# Fitting a minibinder to a bacterial PilZ domain-containing protein

The site on this bacterial PilZ domain-containing protein posed a mixed chemical problem. Aromatic and aliphatic side chains lay among acids and arginines, spread over helices, strands and loops, so a binder had to cover nonpolar surface while accommodating the charges around it.

Target sequence: MPAQTLRTTLARDAREPVLLDLPTITYAGQSLAIRLVLRLDEQRIWRGKLQFQAAEVDVPRETFEIFCGAREQDLWESVRSLREHHFRDLYRSLE

Starting minibinder, 65 residues: SYFTERFYEKFPPEDFRDPREFRRALEDIIREAFPSPESFRENLPELIEFQREFRRRFGGALDAQ

Predicted complex (target, then binder):
């Protein structure tokens, strides 16, 4: 188990979110930066949402916390199952 | 869509004037409805539709913030 101590170093506060950069995608001919925002809620459920940052946009667009799971791994499995077109559809649903 | 119907049965749209209340209610139902990664992908189109509906219903109010 390679991550037995990493949990404690990644989360200083159970309510403080963790920000993780995902690979960028192309949308409408421009790069779209994607960030996964993770948090462990008060009931010990992992929640995740996506933030999208396009060039020339001041305010990033943000999904609801659409990822949930008892373990962080469950969230990552959901995120990894998504293809580029899923991320584009999610971004498009925000505008 | 079963998830959408279940949501509006519990939270009729006319009860929500505040985008934060709508967001919280949806996030709570998502937590209840998606116990596994397998179910997530099956429900993703419905989640996208909820986000589109949220923008349609509350987008102007959020943009005014």
């Amino acid at each position: 188990m390679p991550a037995q101590t990493l949990r404690t170093t990644l989360a200083r506060d159970a309510r403080e979110p963790v920000l993780l950069d995902l690979p960028t995608i192309t949308y409408a001919g421009q790069s779209l930066a994607i960030r996964l925002v993770l948090r462990l809620d008060e009931q010990r459920i992992w929640r995740g949402k996506l933030q999208f940052q396009a060039a020339e946009v001041d305010v990033p667009r943000e999904t609801f916390e659409i990822f949930c799971g008892a373990r962080e791994q469950d969230l990552w499995e959901s995120v990894r199952s998504l293809r580029e077109h899923h991320f584009r559809d999610l971004y498009r649903s925000l505008e | 869509s079963y998830f959408t119907e279940r949501f509006y049965e519990k939270f009729p749209p006319e009860d929500f004037r505040d985008p934060r209340e709508f967001r919280r209610a949806l996030e709570d139902i998502i937590r209840e409805a998606f116990p596994s990664p397998e179910s997530f992908r099956e429900n993703l189109p419905e989640l996208i539709e909820f986000q589109r509906e949220f923008r349609r219903r509350f987008g102007g109010a959020l943009d005014a913030q």

The binder met the site with its second and third helices. A script chose the substitutions, making each design from the best one so far, called the template. All structures and effects on binding described here were computed, and none was measured experimentally.

## L44R

With L44R in helix 3, predicted affinity fell. The binder's Leu44 had rested against target His86, whereas the arginine design could not be placed reliably. A long, charged side chain probably suited this spot less well than a compact hydrophobic one.

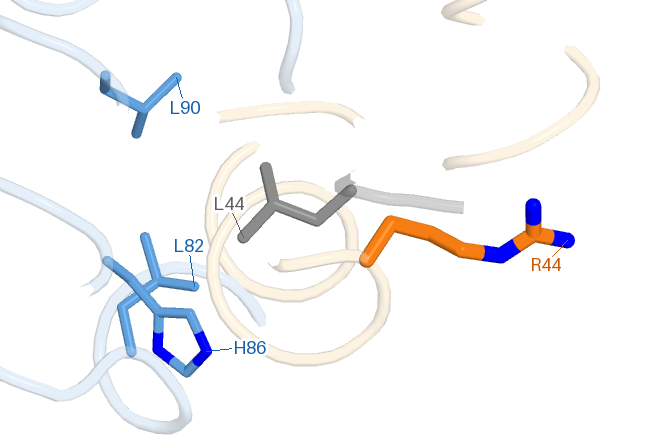
L44R laid onto the earlier pose, with the old side chain gray, the new one orange, and target Leu82, His86 and Leu90 blue. Each close-up shows one of several predicted models, with close polar atoms joined by dashes; only those that persist from model to model count as bonds in the text.

## Q51H

Q51H, also in helix 3, made predicted binding much stronger and gave a new template. Gln51 had touched target Thr63 and Phe64 and hydrogen-bonded to Ser93 and the Phe64 backbone. His51 lost the Ser93 bond in this model but kept the rest and reached target Leu94. The ring plausibly supplied more packing surface while still satisfying the backbone.

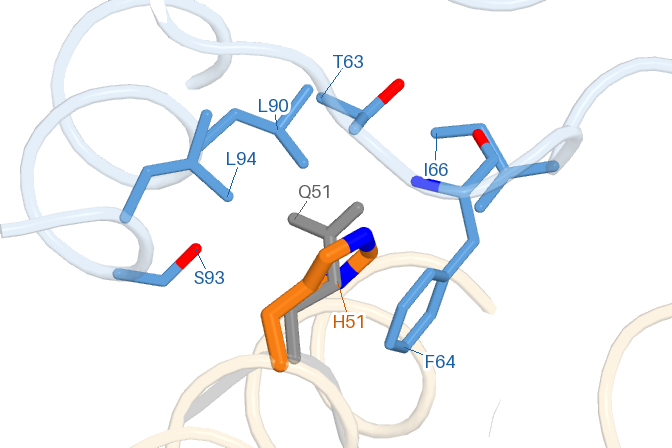
Q51H among target Thr63, Phe64, Ile66, Leu90, Ser93 and Leu94.

## E27P

Predicted affinity fell sharply with E27P in helix 2. Glu27 had lain against target Phe64 and Glu65, hydrogen-bonding to the Glu65 backbone and, through its own backbone, to target Arg47. No dependable binding geometry emerged with proline, which lacks both the carboxylate and an amide hydrogen and may also have distorted the helix.

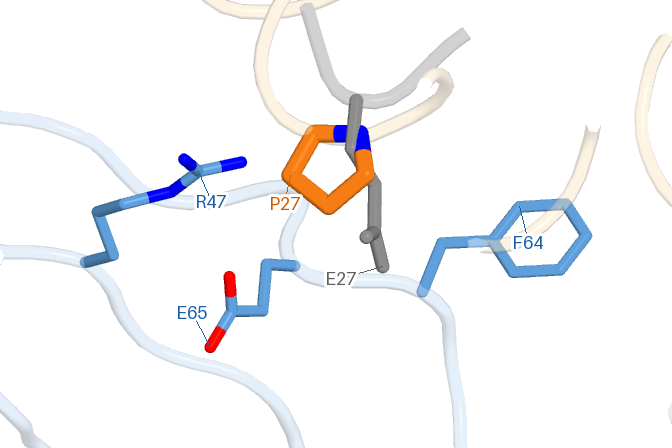
E27P laid onto the earlier pose beside target Arg47, Phe64 and Glu65.

## R55M

The helix 3 substitution R55M left predicted binding much weaker. Arg55 had hydrogen-bonded to the backbone of target Leu94, while methionine made nonpolar contact with target Phe64 and Leu94. That packing apparently could not make up for losing arginine's charged, polar end.

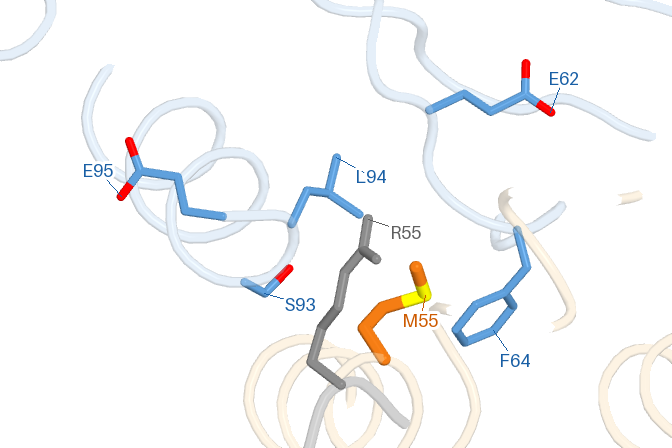
R55M near target Glu62, Phe64, Ser93, Leu94 and Glu95.

## P37M

After P37M, early in helix 3, predicted affinity was about the same, and the template was retained. Pro37 had sat against target Asp74 and Glu77, but methionine found no lasting partner. Elsewhere, binder Asp63 gained a salt bridge to target Arg61, which may have offset the loss.

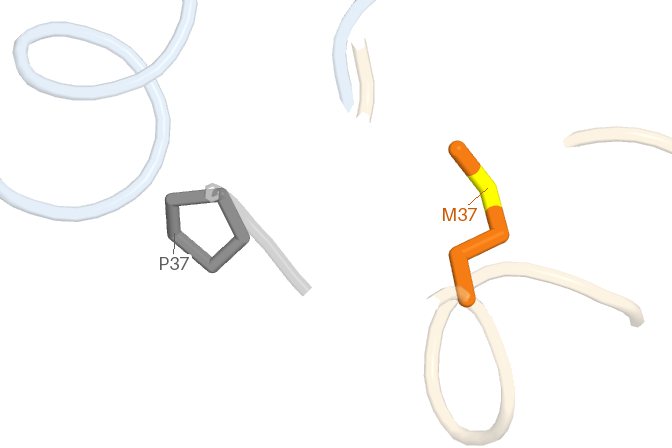
P37M with the old binder laid onto the new pose and no target residue close enough to draw.

## R31D and F54L

When R31D in helix 2 was combined with F54L in helix 3, the modelled interface improved, and both were carried forward. Arg31 had formed a salt bridge with target Asp41, hydrogen-bonded to Gln43 and touched Ile45, but it also lay against the like-charged target Arg47. Asp31 exchanged these contacts for a salt bridge to Arg47. Leu54 contacted target Phe64, as Phe54 had.

The binder also shifted. Its Glu27 gained a salt bridge to target Arg39 while approaching Asp41, and its Arg23 left target Glu62 and Phe64 for the vicinity of Arg39. Turning repulsion at Arg47 into attraction is an appealing explanation, but neither substitution was tested alone.

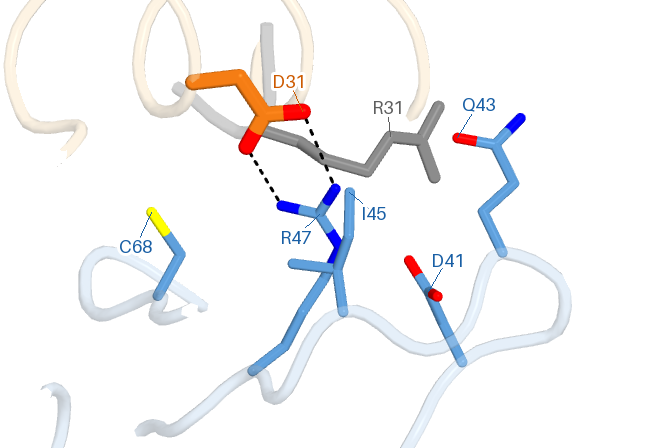
R31D with target Asp41, Gln43, Ile45, Arg47 and Cys68.

## F22V

Predicted affinity was far lower with F22V in helix 2. The binder's Phe22 had leaned on target Phe64, and the valine design had no trustworthy placement. Valine was probably too short to replace the ring, and its branched shape is also less suited to helices.

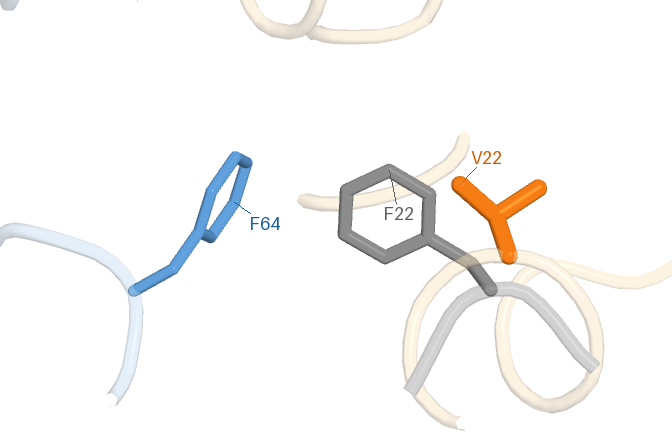
F22V beside target Phe64.

## E27Q

E27Q in helix 2 caused the modelled interface to deteriorate severely. In this template, Glu27 formed salt bridges to target Arg39 and Arg47, despite the nearby target acids Asp41 and Glu65. With glutamine, the binder's position became uncertain. Since glutamine is nearly the same size, the result pointed to a need for the negative charge.

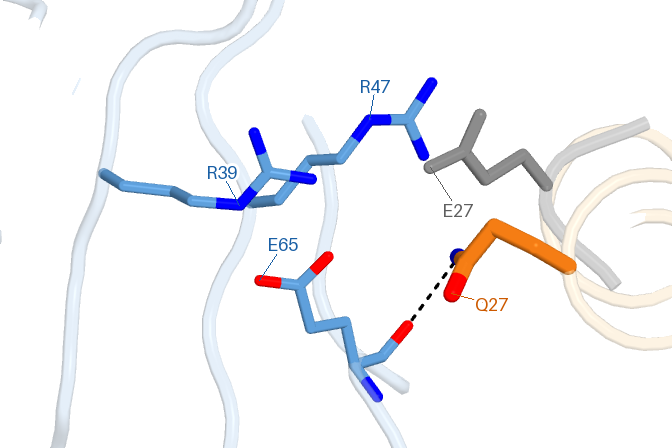
E27Q near target Arg39, Arg47 and Glu65.

## Y8R

With Y8R in helix 1, predicted binding was much weaker. Neither side chain made steady contact with the target. Binder Arg41 lost its salt bridge to target Glu77, while binder Ile48 and His51 gained packing. These changes did not clearly explain so large an effect, although tyrosine may have supported the binder's own fold.

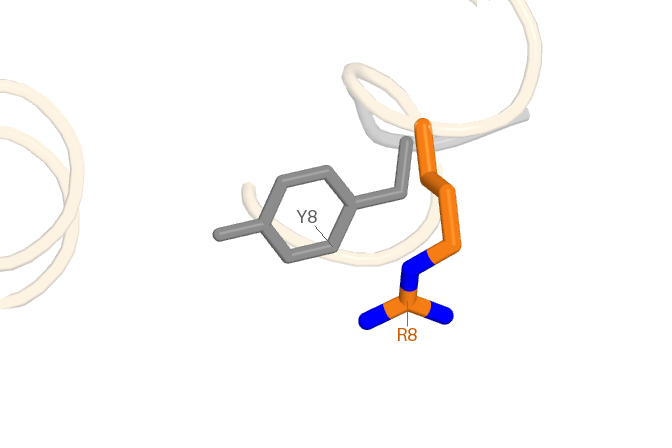
Y8R, with no target residue near enough to show.

## L47T and R55Y

Pairing L47T with R55Y in helix 3 lowered predicted affinity. Leu47 had nestled against target Ile66, which the smaller, more polar threonine only grazed. Tyr55 contacted target Phe64 and Leu94, as Arg55 did in this template. Either the thinner hydrophobic contact or the missing arginine charge could have been responsible.

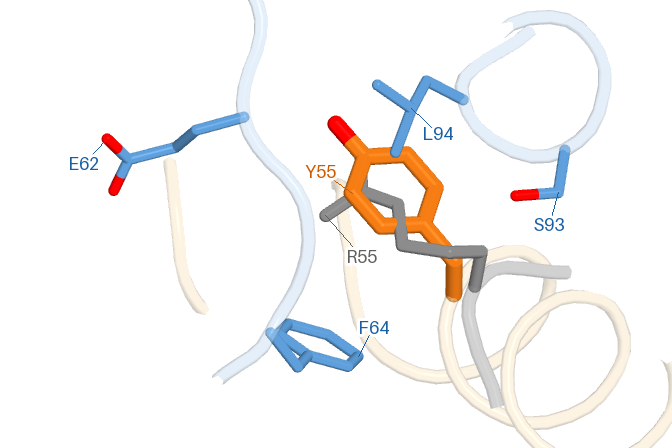
R55Y with target Glu62, Phe64, Ser93 and Leu94.

## L26A

L26A in helix 2 brought a steep fall in predicted affinity. Alanine still touched target Phe64, as leucine had, but the binder moved. Its Arg23 returned to target Glu62 and Phe64, and its Glu27 lost the salt bridge to target Arg39. Leucine's bulk may have both covered Phe64 and held the helix in position.

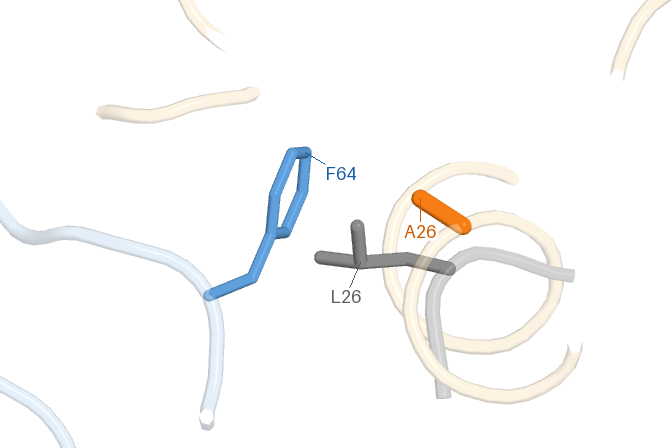
L26A beside target Phe64, with the old binder laid onto the new pose.

## G60R

Predicted affinity rose with G60R, late in helix 3, and this design became the template. Neither glycine nor arginine engaged the target steadily, so the contacts offered no explanation. Replacing a flexible glycine may have stabilized the helix.

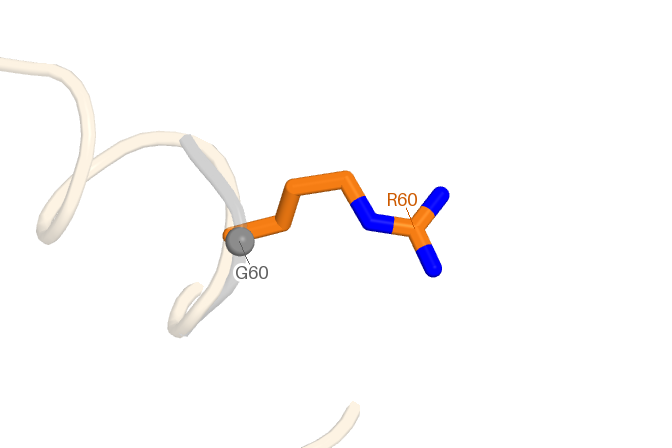
G60R, with no target residue within drawing distance.

## A61L

Next along helix 3, A61L weakened predicted binding. Neither residue had a persistent target contact. Among several changes elsewhere, binder Phe22 left target Phe64 as binder Ile30 reached it, and binder Arg41 traded its salt bridge with target Glu77 for a hydrogen bond to the Ser81 backbone. How leucine caused this was unclear.

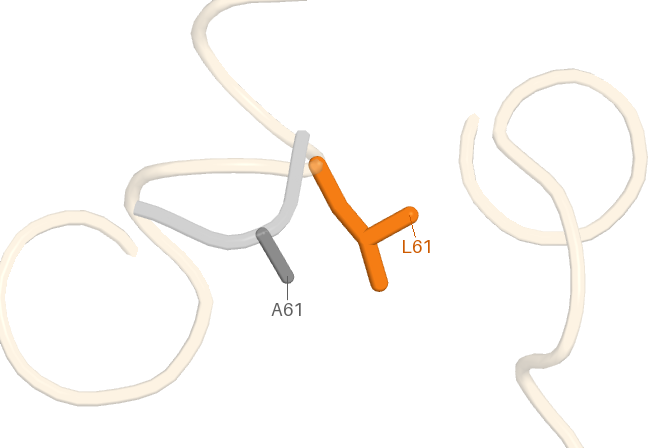
A61L with the old binder laid onto the new pose and no target residue in drawing range.

## P37D

The modelled interface deteriorated with P37D in helix 3. Proline had contacted target Asp74 and Glu77. Aspartate hydrogen-bonded to the target Ala70 backbone but put negative charge beside Asp74, and binder Arg41 lost its salt bridge to Glu77. Because uncharged methionine had been tolerated earlier, repulsion seemed a likelier cause than the loss of proline.

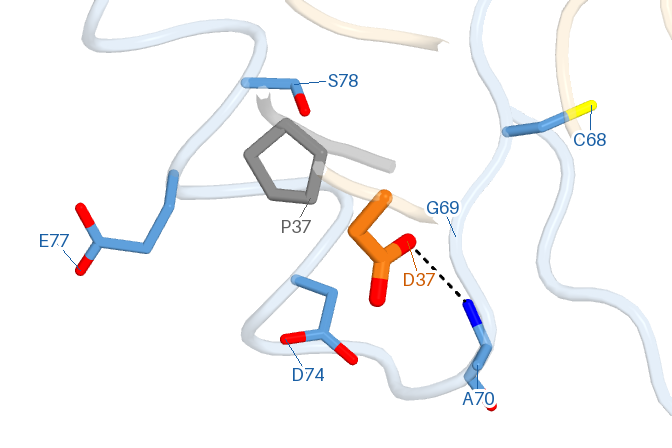
P37D near target Cys68, Ala70, Asp74, Glu77 and Ser78.

## F34Y

F34Y, in the loop between helices 2 and 3, gave lower predicted affinity. Phe34 had only brushed target Cys68, and tyrosine added a similarly faint contact with Ile66. Binder Pro37 and Arg41 both lost hold of target Glu77, although binder Ile48 reached target Leu90. Accommodating the hydroxyl may have disturbed the start of helix 3.

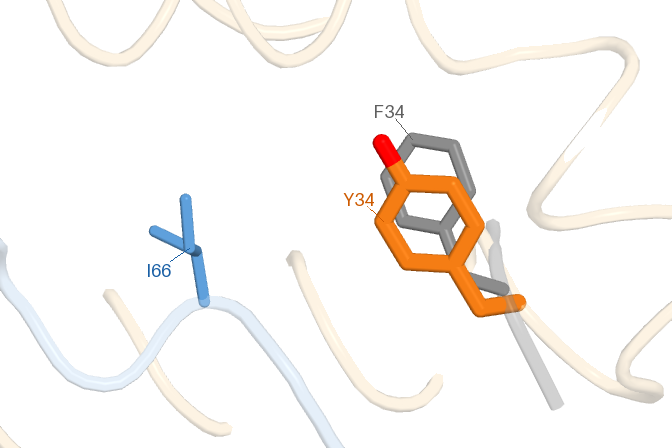
F34Y beside target Ile66.

## F34T and F58Y

The loop substitution F34T, together with F58Y in helix 3, left predicted affinity essentially unchanged, and neither was kept. Threonine skimmed target Cys68 as phenylalanine had, and binder position 58 had no stable target partner before or after. An aromatic ring at 34 thus seemed dispensable, unless the substitutions compensated for each other.

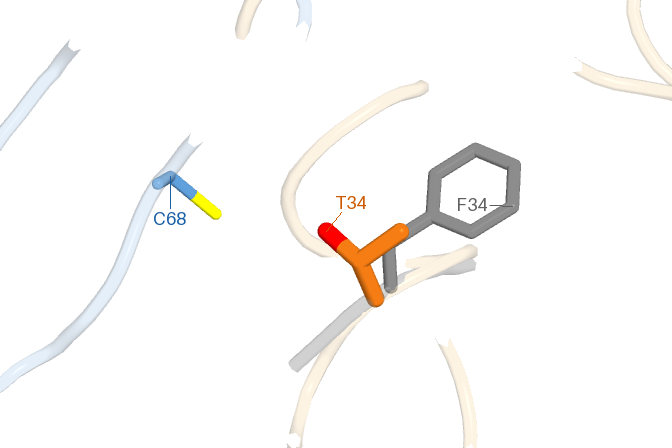
F34T beside target Cys68.

## F22L

Predicted binding became far weaker with F22L in helix 2. Leucine did not maintain the contact that Phe22 had made with target Phe64. Helix 3 contacts also rearranged, with binder Phe40 losing target Leu82 and binder His51 losing target Ile66. Together with F22V, this suggested that position 22 needed the ring's size or shape as well as its hydrophobicity.

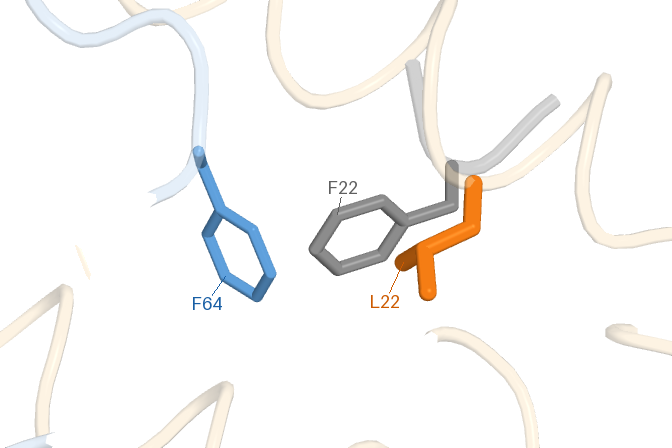
F22L near target Phe64.

## L26A and E27Q

With L26A and E27Q together in helix 2, predicted affinity fell. Ala26 still touched target Phe64. Gln27 lacked glutamate's salt bridges to target Arg39 and Arg47, instead lying against Phe64 and Glu65 and hydrogen-bonding to the Glu65 backbone. Binder Phe22 also lost Phe64. The fall was milder than for either substitution alone, perhaps because of this alternative arrangement, though the template now also carried G60R.

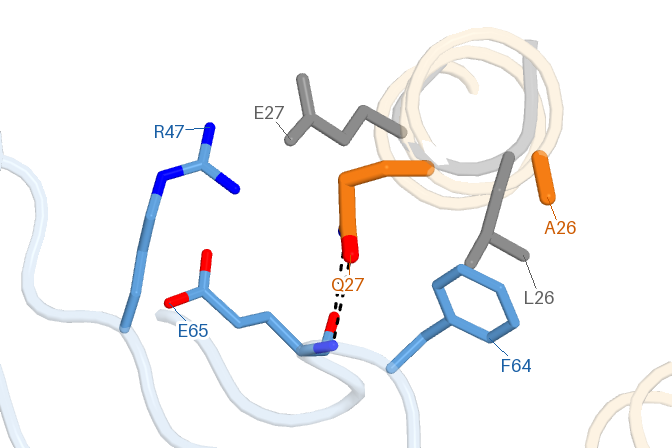
E27Q and L26A near target Arg47, Phe64 and Glu65, with the old binder laid onto the new pose.

## The design with R31D, Q51H, F54L and G60R

The best design carried these four substitutions. Its predicted affinity was far higher than that of the starting binder, and its interface was modelled with confidence.

Final sequence: SYFTERFYEKFPPEDFRDPREFRRALEDIIDEAFPSPESFRENLPELIEFHRELRRRFGRALDAQ

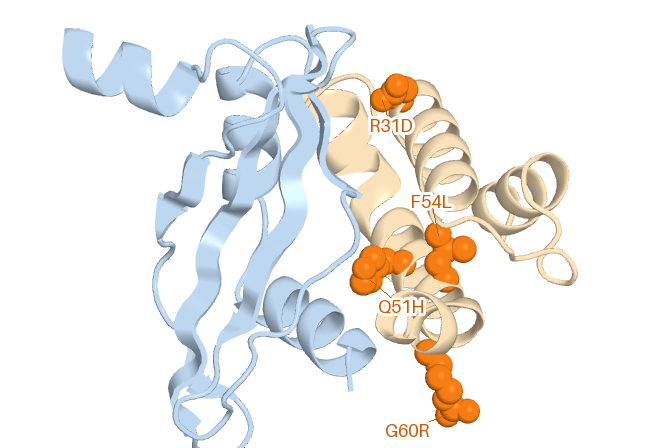
The final complex, with the target pale blue, the binder pale orange and side chains that differ from the start as orange spheres.

## What this target wants from a binder

The predictions favored enclosing target Phe64 with an aromatic ring at binder position 22 and a bulky aliphatic residue at 26, joined by Leu54 and Leu62. Histidine at 51, which combined packing with a hydrogen bond to the target backbone, gave the largest isolated gain. Arginine was preferred to methionine at 55. Binder Ile30, Phe40, Leu44, Leu47 and Ile48 covered the neighboring target surface around Ile66, Phe67, Leu82 and His86, although only Leu44 was varied alone.

Facing target Arg39 and Arg47, the predictions favored acids: glutamate at binder position 27 and, on the evidence of a paired substitution, aspartate at 31. Away from the interface, they preferred tyrosine over arginine at 8, arginine over glycine at 60, and alanine over leucine at 61.

The changes to avoid, by these predictions, were smaller side chains at binder positions 22 and 26, proline or a neutral amide at 27, tyrosine at 34, arginine at 44, and an acid at 37 beside target Asp74.